# Fitting a minibinder to MoaE

A tryptophan sits on one of our target's strands, its broad indole ring sharing a patch of surface with a proline, a tyrosine and a methionine. The target is the molybdenum cofactor biosynthesis protein MoaE from Chloroflexota, and facing it is a minibinder of 66 residues.

Here is the target: MIIITENIINIQEHINESNDSSSGSLLIFCGTTRDNNLGKSVDYLEYESYIDMAKLKLKEIADFSISKWGLNNLKIIHRIGKIEISEISLLIIASSPHRNESFRAIEYIVSELKKTVPIWKKEYYSDGESWIGSPDNPN

And here is our starting binder: QFPRPRFSLDLYFQKDREALELFLAHFRDRWESPDMTVDAVERDGVVRVEIRKNGFLVGEMSLHLN

The predicted pose of the binder on its target:
Amino acid sequence: MIIITENIINIQEHINESNDSSSGSLLIFCGTTRDNNLGKSVDYLEYESYIDMAKLKLKEIADFSISKWGLNNLKIIHRIGKIEISEISLLIIASSPHRNESFRAIEYIVSELKKTVPIWKKEYYSDGESWIGSPDNPN
Amino acid sequence: QFPRPRFSLDLYFQKDREALELFLAHFRDRWESPDMTVDAVERDGVVRVEIRKNGFLVGEMSLHLN
Repeated sequence: MIIITENIINIQEHINESNDSSSGSLLIFCGTTRDNNLGKSVDYLEYESYIDMAKLKLKEIADFSISKWGLNNLKIIHRIGKIEISEISLLIIASSPHRNESFRAIEYIVSELKKTVPIWKKEYYSDGESWIGSPDNPN
Repeated sequence: QFPRPRFSLDLYFQKDREALELFLAHFRDRWESPDMTVDAVERDGVVRVEIRKNGFLVGEMSLHLN
């Protein structure tokens, strides 16, 4: 399931919906908003997206991941619009018979999301400057 | 004035030129204005995009076909 939303991500609700008696693992990845970038204090973020293309690319990533690692369940939720510091911008929930498949899948999904999915962020700094960059870029 | 771009973005289109062109058209439609220009030049399978505000470079993108 792929969700792009302006709403606050309710982690517990999505966990509750992801029950699966055939899985030996449930792995959760949360992308959060950091309070510092390029040595500047970040006040908040704004995410923008070419939504139709982003959904298509995320579906491709999800379908490949499910097939390659034999996932029983996969949910990818990305929030867009204004996001406050420490709020969740990205939630990935993966379940599989054995935990290694979920670990490998999540690593792949995050890497491909950063490279191929047209969702980008604008960071608003305490001095009034703003930047446009890729979402969840640690570099 | 910054002598360097304030941001950069890399997107990989996996040989899908149509998707790259749709993305660039969408980006131009959203961001071009009387004071914002979006210039794109293709070289060696990469479309390099420069974003300028009132003539000053404020960002760049690399849209990769590979």

Nothing here is measured in a lab: the structures are computed, and each effect is judged from the predicted interface. Every round makes one or more swaps in the incumbent, the best binder so far, and compares the result with it.

## The helix and the first strand

We begin with Gln14Trp + Phe23Asn. The binder's Gln14, in a loop, only grazes target Lys57, Glu112 and Thr116, while its helix residue Phe23 rests against the target patch of Tyr50, Met53, Pro118 and Trp120. With both swaps in place, the target is predicted to be engaged less well, and the starting design stays.

The variant has no reliable modelled pose, so we cannot read its contacts. Losing a large ring from a hydrophobic patch is a plausible cause, but the two swaps are not separated.

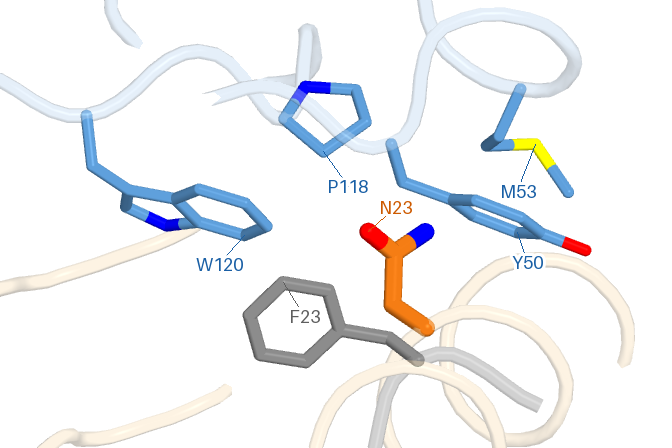
Phe23Asn, with the old side chain gray, the new one orange, and target Tyr50, Met53, Pro118 and Trp120 blue. These views use one predicted model apiece and draw its polar contacts as dashes; the text goes by what most predictions agree on, which may be fewer bonds.

Round two is Leu9Lys + Trp31Tyr. Leu9, on the binder's first strand, brushes target Gly133 and Ser134, and Trp31, on its helix, lies against target Glu48, Lys122 and Ile132. This variant is predicted to bind far more tightly, and it becomes the incumbent.

The binder shifts on the target. Its Lys9 hydrogen-bonds to the backbone of target Lys114 and Ile119 and lies along Trp120, its Tyr31 hydrogen-bonds to target Glu48, and its Phe7 gains contact with target Lys122. Lysine may suit this spot because it offers both a hydrocarbon stem for the indole and an amine for backbone carbonyls, though the gain belongs to the pair.

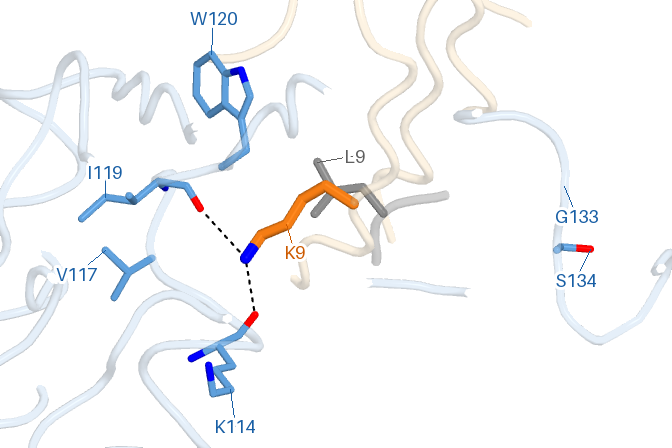
Leu9Lys, with target Lys114, Ile119, Trp120, Gly133 and Ser134.

## The loops and the helix face

Next is Pro3Val, in the binder's opening loop, where the proline touches target Gly128. Carrying valine, the binder is predicted to be about as strong as the incumbent, so proline stays. The valine finds no lasting partner, which suggests that the glycine contact is worth little.

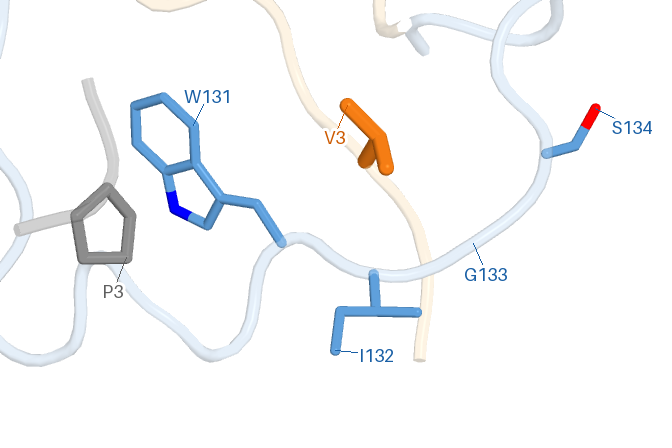
Pro3Val, with the old binder laid onto the new pose, beside target Trp131, Ile132, Gly133 and Ser134.

Round four, Gln14Gly, removes a loop side chain that in the incumbent hydrogen-bonds to target Lys57. If the binder takes this swap, the complex is expected to be about as stable as before, and we keep the incumbent. Glycine makes no persistent contact. Perhaps water satisfies the lysine about as well as the glutamine does.

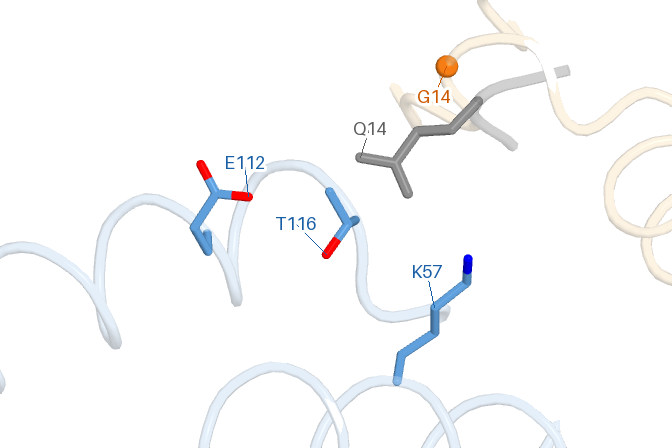
Gln14Gly, with target Lys57, Glu112 and Thr116.

On the binder's helix, Phe27Leu replaces a ring that leans on target Trp120. In this variant the modelled interaction is strengthened, and Leu27 is carried forward. Leucine leans on the same tryptophan, so the contacts alone do not explain the gain. A smaller aliphatic side chain may simply fit the indole more comfortably.

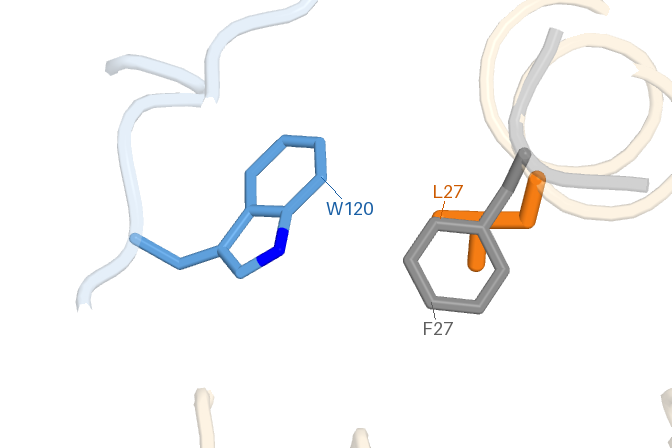
Phe27Leu, with target Trp120.

Round six tries Gln14Pro, again at the binder glutamine that hydrogen-bonds to target Lys57. With proline in place, the target is predicted to be engaged about equally well, and glutamine remains. Proline has no steady partner on the target. Since flexible glycine and rigid proline both pass, this loop position seems to ask for little.

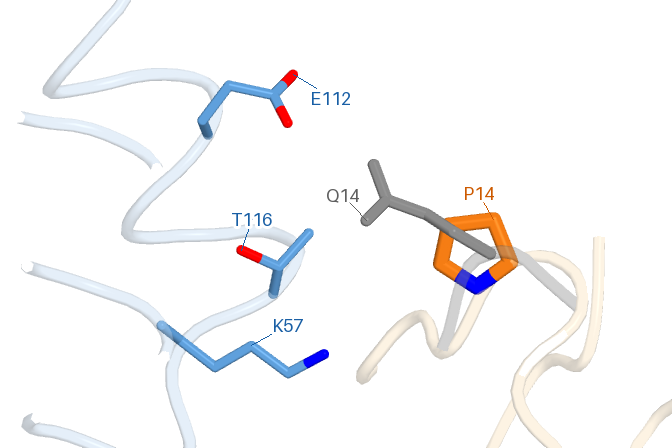
Gln14Pro, with target Lys57, Glu112 and Thr116.

Now take His26Val, at a helix position where the binder's histidine sits against target Tyr50. The computed complex holds together far less tightly than the incumbent's, so histidine stays.

Valine still touches that tyrosine, but its neighbours rearrange. Binder Phe23 loses target Met53, and binder Leu22 meets Tyr50. Binder Arg30 moves away from the like charge of target Lys122 to touch Trp120 and hydrogen-bond to the backbone of Ser49. Several of these changes look harmless or helpful, so they do not readily explain so large a loss. Possibly the flat imidazole fits the tyrosine in a way that short, branched valine, also a poorer helix former, cannot.

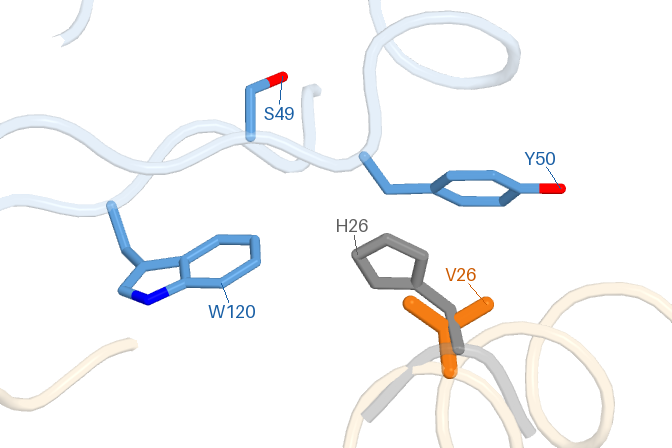
His26Val, with target Ser49, Tyr50 and Trp120.

## The strands and the end of the helix

Round eight is Arg6Lys. This arginine, on the binder's first strand, pairs backbone to backbone with target Glu123 and rests on Trp131. Carrying lysine, the binder is probably no different in predicted strength, and the incumbent stands. The backbone bond and tryptophan contact survive, with target Ser130 added, so either long, basic side chain appears to serve.

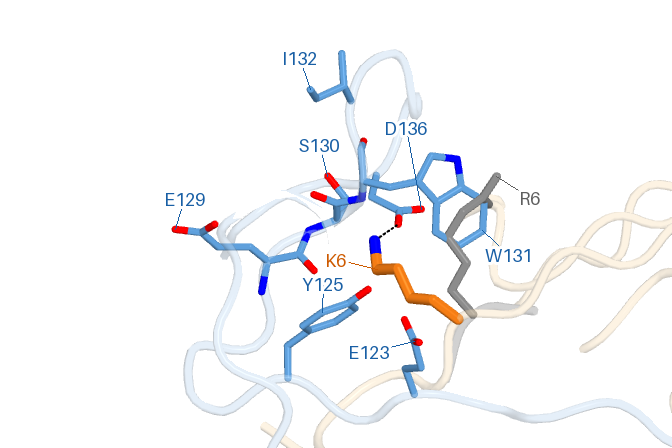
Arg6Lys, with target Glu123, Tyr125, Ser130 and Trp131.

On the binder's fourth strand, Leu57Ser changes a residue that only skims target Trp131. Should the binder acquire serine, the complex is expected to be about as stable, and the swap is not kept. Serine skims the same ring, presumably too lightly for size or polarity to matter.

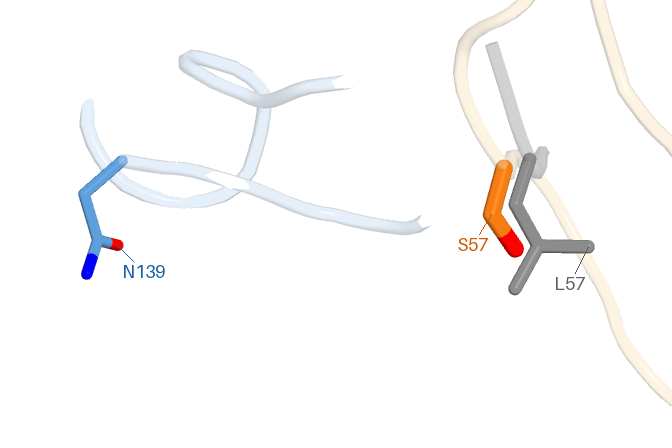
Leu57Ser, with target Asn139.

Round ten combines Tyr12Trp + Tyr31Ile. Binder Tyr12, on the first strand, lies against target Lys115 and shares a backbone hydrogen bond with it. Binder Tyr31 now hydrogen-bonds to target Glu48 and Trp120 and also presses on the indole. In this variant the predicted interaction is greatly weakened, and both tyrosines stay.

The new Trp12 keeps both contacts with target Lys115, whereas Ile31 has no lasting hold on the target. That points toward position 31, where isoleucine lacks both reach and a hydroxyl, although this round cannot clear the tryptophan.

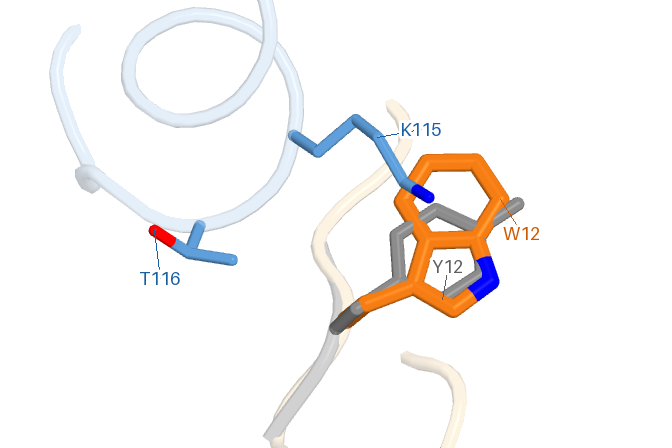
Tyr12Trp, with target Lys115 and Thr116.

Glu60His alters a residue on the binder's fourth strand that has no regular contact with the target. With histidine in place, modelled engagement is about as good as the incumbent's, so we leave the glutamate. Histidine finds no partner either, which probably explains the tie. Elsewhere, binder Arg6 picks up target Tyr125, to no evident benefit.

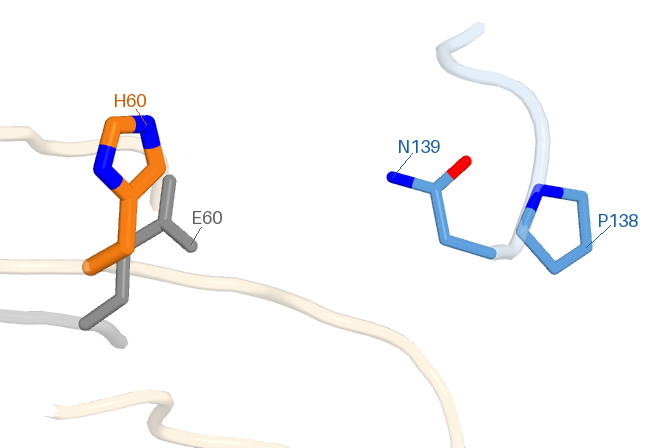
Glu60His, with target Pro138 and Asn139.

Round twelve makes the single swap Tyr31Gln, at the helix tyrosine that bridges target Glu48 and Trp120. The variant is predicted to bind less tightly than the incumbent and is set aside.

Glutamine merely brushes target Glu48 and Lys122. Both hydrogen bonds and the packing on the indole are gone, and relief of the like-charge approach between binder Arg30 and target Lys122 does not make up for them. Polarity alone seems insufficient here: the rigid ring probably delivers the hydroxyl to its partners.

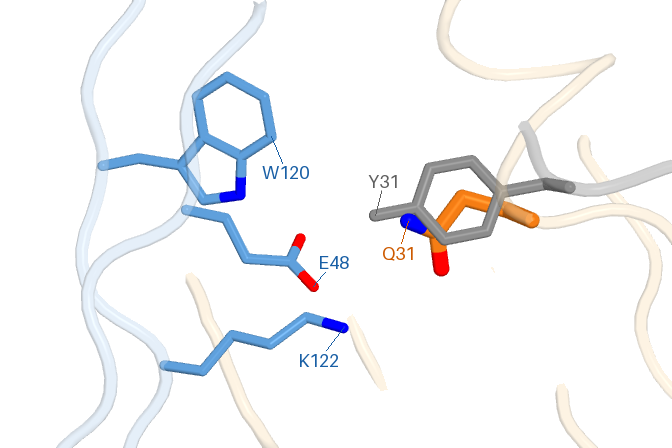
Tyr31Gln, with target Glu48, Trp120 and Lys122.

At the start of the binder's first strand, Pro5Tyr replaces a proline nestled against target Lys122 and Tyr124. Carrying tyrosine, the design is predicted to be a stronger binder, and it takes over as incumbent.

Tyrosine touches the same two residues, but next door, binder Arg4 gains a backbone hydrogen bond to the backbone of target Tyr125. Proline restricts the main chain and suits strands poorly, so removing it may let the strand pairing extend. We cannot tell how much the aromatic ring itself adds.

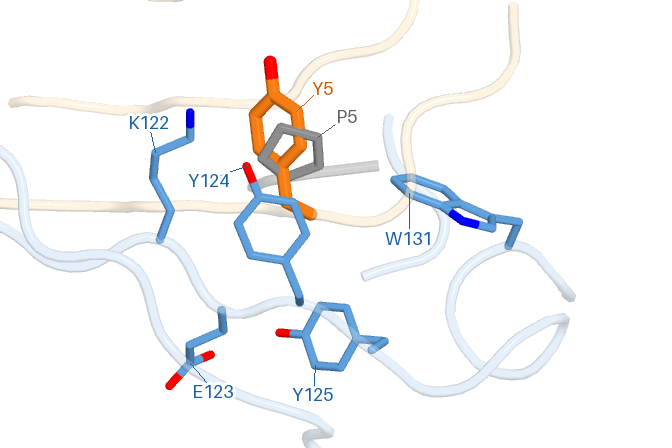
Pro5Tyr, with target Lys122, Glu123, Tyr124 and Tyr125.

## The fourth strand and the hydrophobic patch

Round fourteen is Leu57Lys, at a binder leucine that now has no consistent target contact. Assuming the binder acquires lysine, the modelled complex is about as stable as before, and the incumbent holds. The lysine does form a salt bridge with target Asp136. Near the end of the target chain, such a pair may only just repay the cost of shedding water and losing mobility.

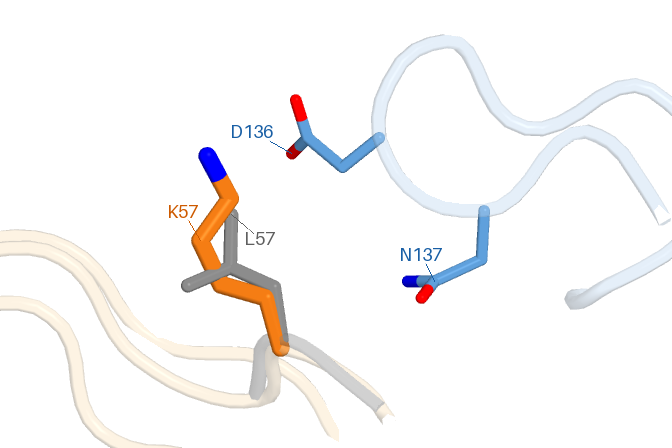
Leu57Lys, with target Asp136 and Asn137.

Leu22Glu + Leu27Ile changes two residues of the binder's helix. Leu22 lightly touches target Tyr50 and Met53, and Leu27 leans on target Trp120. In this variant the predicted interaction is preserved, and neither swap is adopted.

Glu22 hydrogen-bonds to target Tyr50 and settles against both it and Met53, while Ile27 keeps the tryptophan contact. Position 27 seems to accept either aliphatic isomer, though a gain from one swap could be masking a loss from the other.

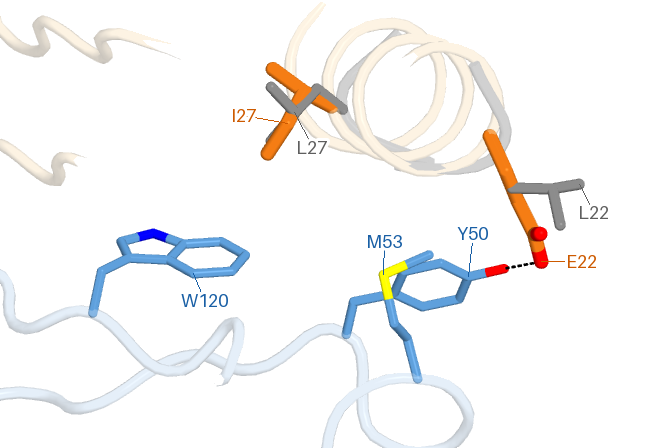
Leu22Glu + Leu27Ile, with target Tyr50, Met53 and Trp120.

Round sixteen, Phe56Leu, replaces a ring on the binder's fourth strand that has no settled target partner. With leucine in place, the target is expected to be engaged about as well, and the incumbent is unchanged. Leucine has no such partner either, so this position likely contributes little to the interface.

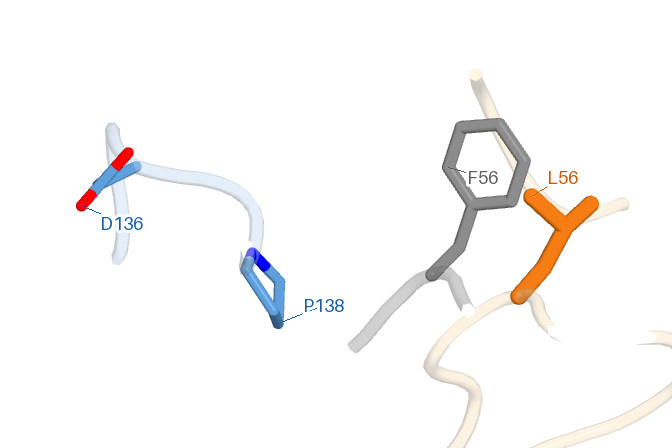
Phe56Leu, with target Asp136 and Pro138.

Then comes Leu11Met, where the binder's first strand sets a leucine against target Thr116, Val117 and Pro118. The variant is computed to bind about as tightly as the incumbent, so leucine stays.

Methionine covers the same residues, suggesting that a similarly sized hydrophobic side chain is enough. Binder Lys9 adds a hydrogen bond to the backbone of target Val117, and binder Phe56 and Leu57 reach target Asn137 and Asp136 respectively, without apparent advantage.

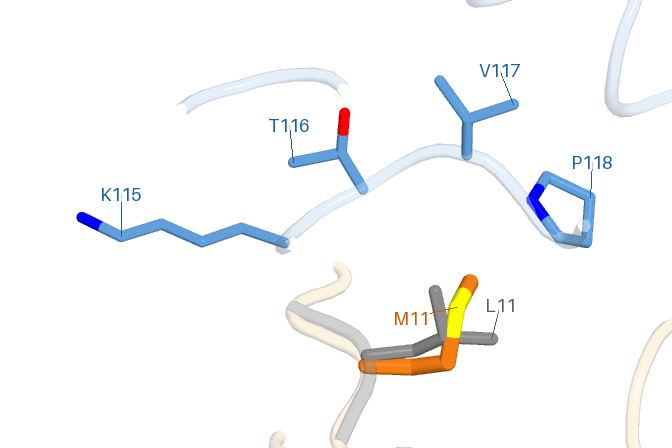
Leu11Met, with target Lys115, Thr116, Val117 and Pro118.

## The opening loop and its adjoining strand

Round eighteen is Phe2Met + Phe7Glu. In the binder's opening loop, Phe2 rests on target Trp131, and on its first strand, Phe7 lies against target Trp120 and Lys122. Carrying both swaps, the design is predicted to be a weaker binder, and we keep the incumbent.

The pose shifts. Met2 holds nothing steadily, and Glu7 touches target Pro135 and makes a backbone hydrogen bond to Trp131. Binder Lys9 pairs with the backbone of target Gly133, and binder Tyr31 settles on target Glu48 and Ile132. Meanwhile, binder Arg4 and Tyr5 lose their backbone bond and packing along target Lys122, Tyr124 and Tyr125. A charge replacing the ring beside the indole may dislodge the strand, but neither swap is tested alone.

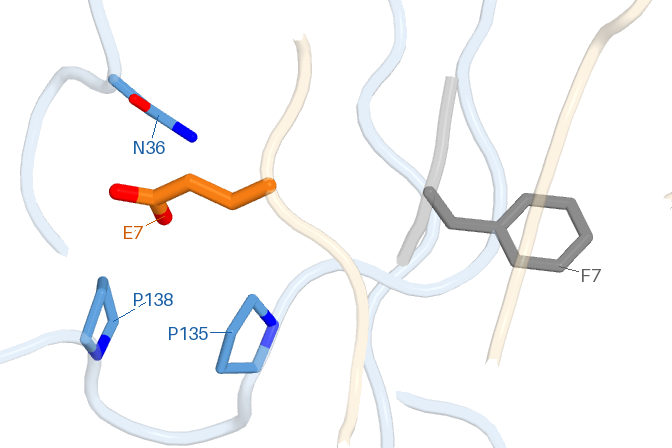
Phe7Glu, with the old binder laid onto the new pose, beside target Asn36, Pro135 and Pro138.

Round nineteen is Phe2Pro + Arg4Lys, both in the binder's opening loop. Phe2 rests on target Trp131, while Arg4 pairs with the backbone of target Tyr125 and forms a salt bridge with Asp127. If the binder acquires both, the complex is expected to be about as stable, and the incumbent remains.

Pro2 only grazes target Ser130 and Trp131, and Lys4 keeps the backbone bond without the salt bridge. The ring at position 2 and that charge pair both look dispensable, which adds to our suspicion of Phe7Glu in the previous round.

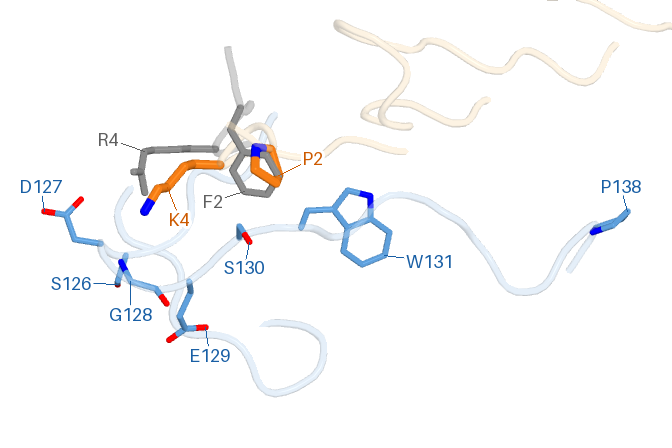
Phe2Pro + Arg4Lys, with target Asp127, Ser130 and Trp131.

## The whole interface

The best design of the series carries Pro5Tyr + Leu9Lys + Phe27Leu + Trp31Tyr. Its interface is modelled with confidence, and it is predicted to bind far better than the start.

Here is its sequence: QFPRYRFSKDLYFQKDREALELFLAHLRDRYESPDMTVDAVERDGVVRVEIRKNGFLVGEMSLHLN

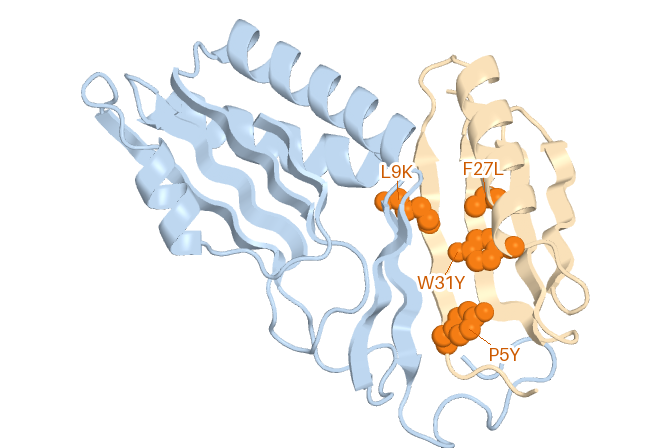
The whole final complex, with the target pale blue, the binder pale orange, and side chains that differ from the start as orange spheres.

So what does this target want? The predictions favor a binder that surrounds target Trp120, here with Phe7, the stem of Lys9, Phe23, Leu27 and Met61. At binder position 27, leucine is preferred to phenylalanine. The largest gain comes from a pair: Lys9, whose amine can reach the target backbone, and Tyr31, which hydrogen-bonds to target Glu48 and Trp120. Along the binder's helix, the predictions also favor histidine at 26 against target Tyr50, and probably a large hydrophobic residue at 23.

They favor a first strand that, with its adjoining loop, pairs with the backbone of target Lys115, Glu123 and Tyr125, with tyrosine rather than proline at binder position 5 and leucine or methionine at 11. Binder positions 3, 14, 56, 57 and 60 tolerate the single swaps tried, and an extra salt bridge at the rim brings no clear gain.

What the predictions disfavor in the binder is valine at 26 and glutamine at 31. On the less certain evidence of paired swaps, they also argue against isoleucine at 31, and against trading the rings at 7 and 23 for charged or small polar side chains.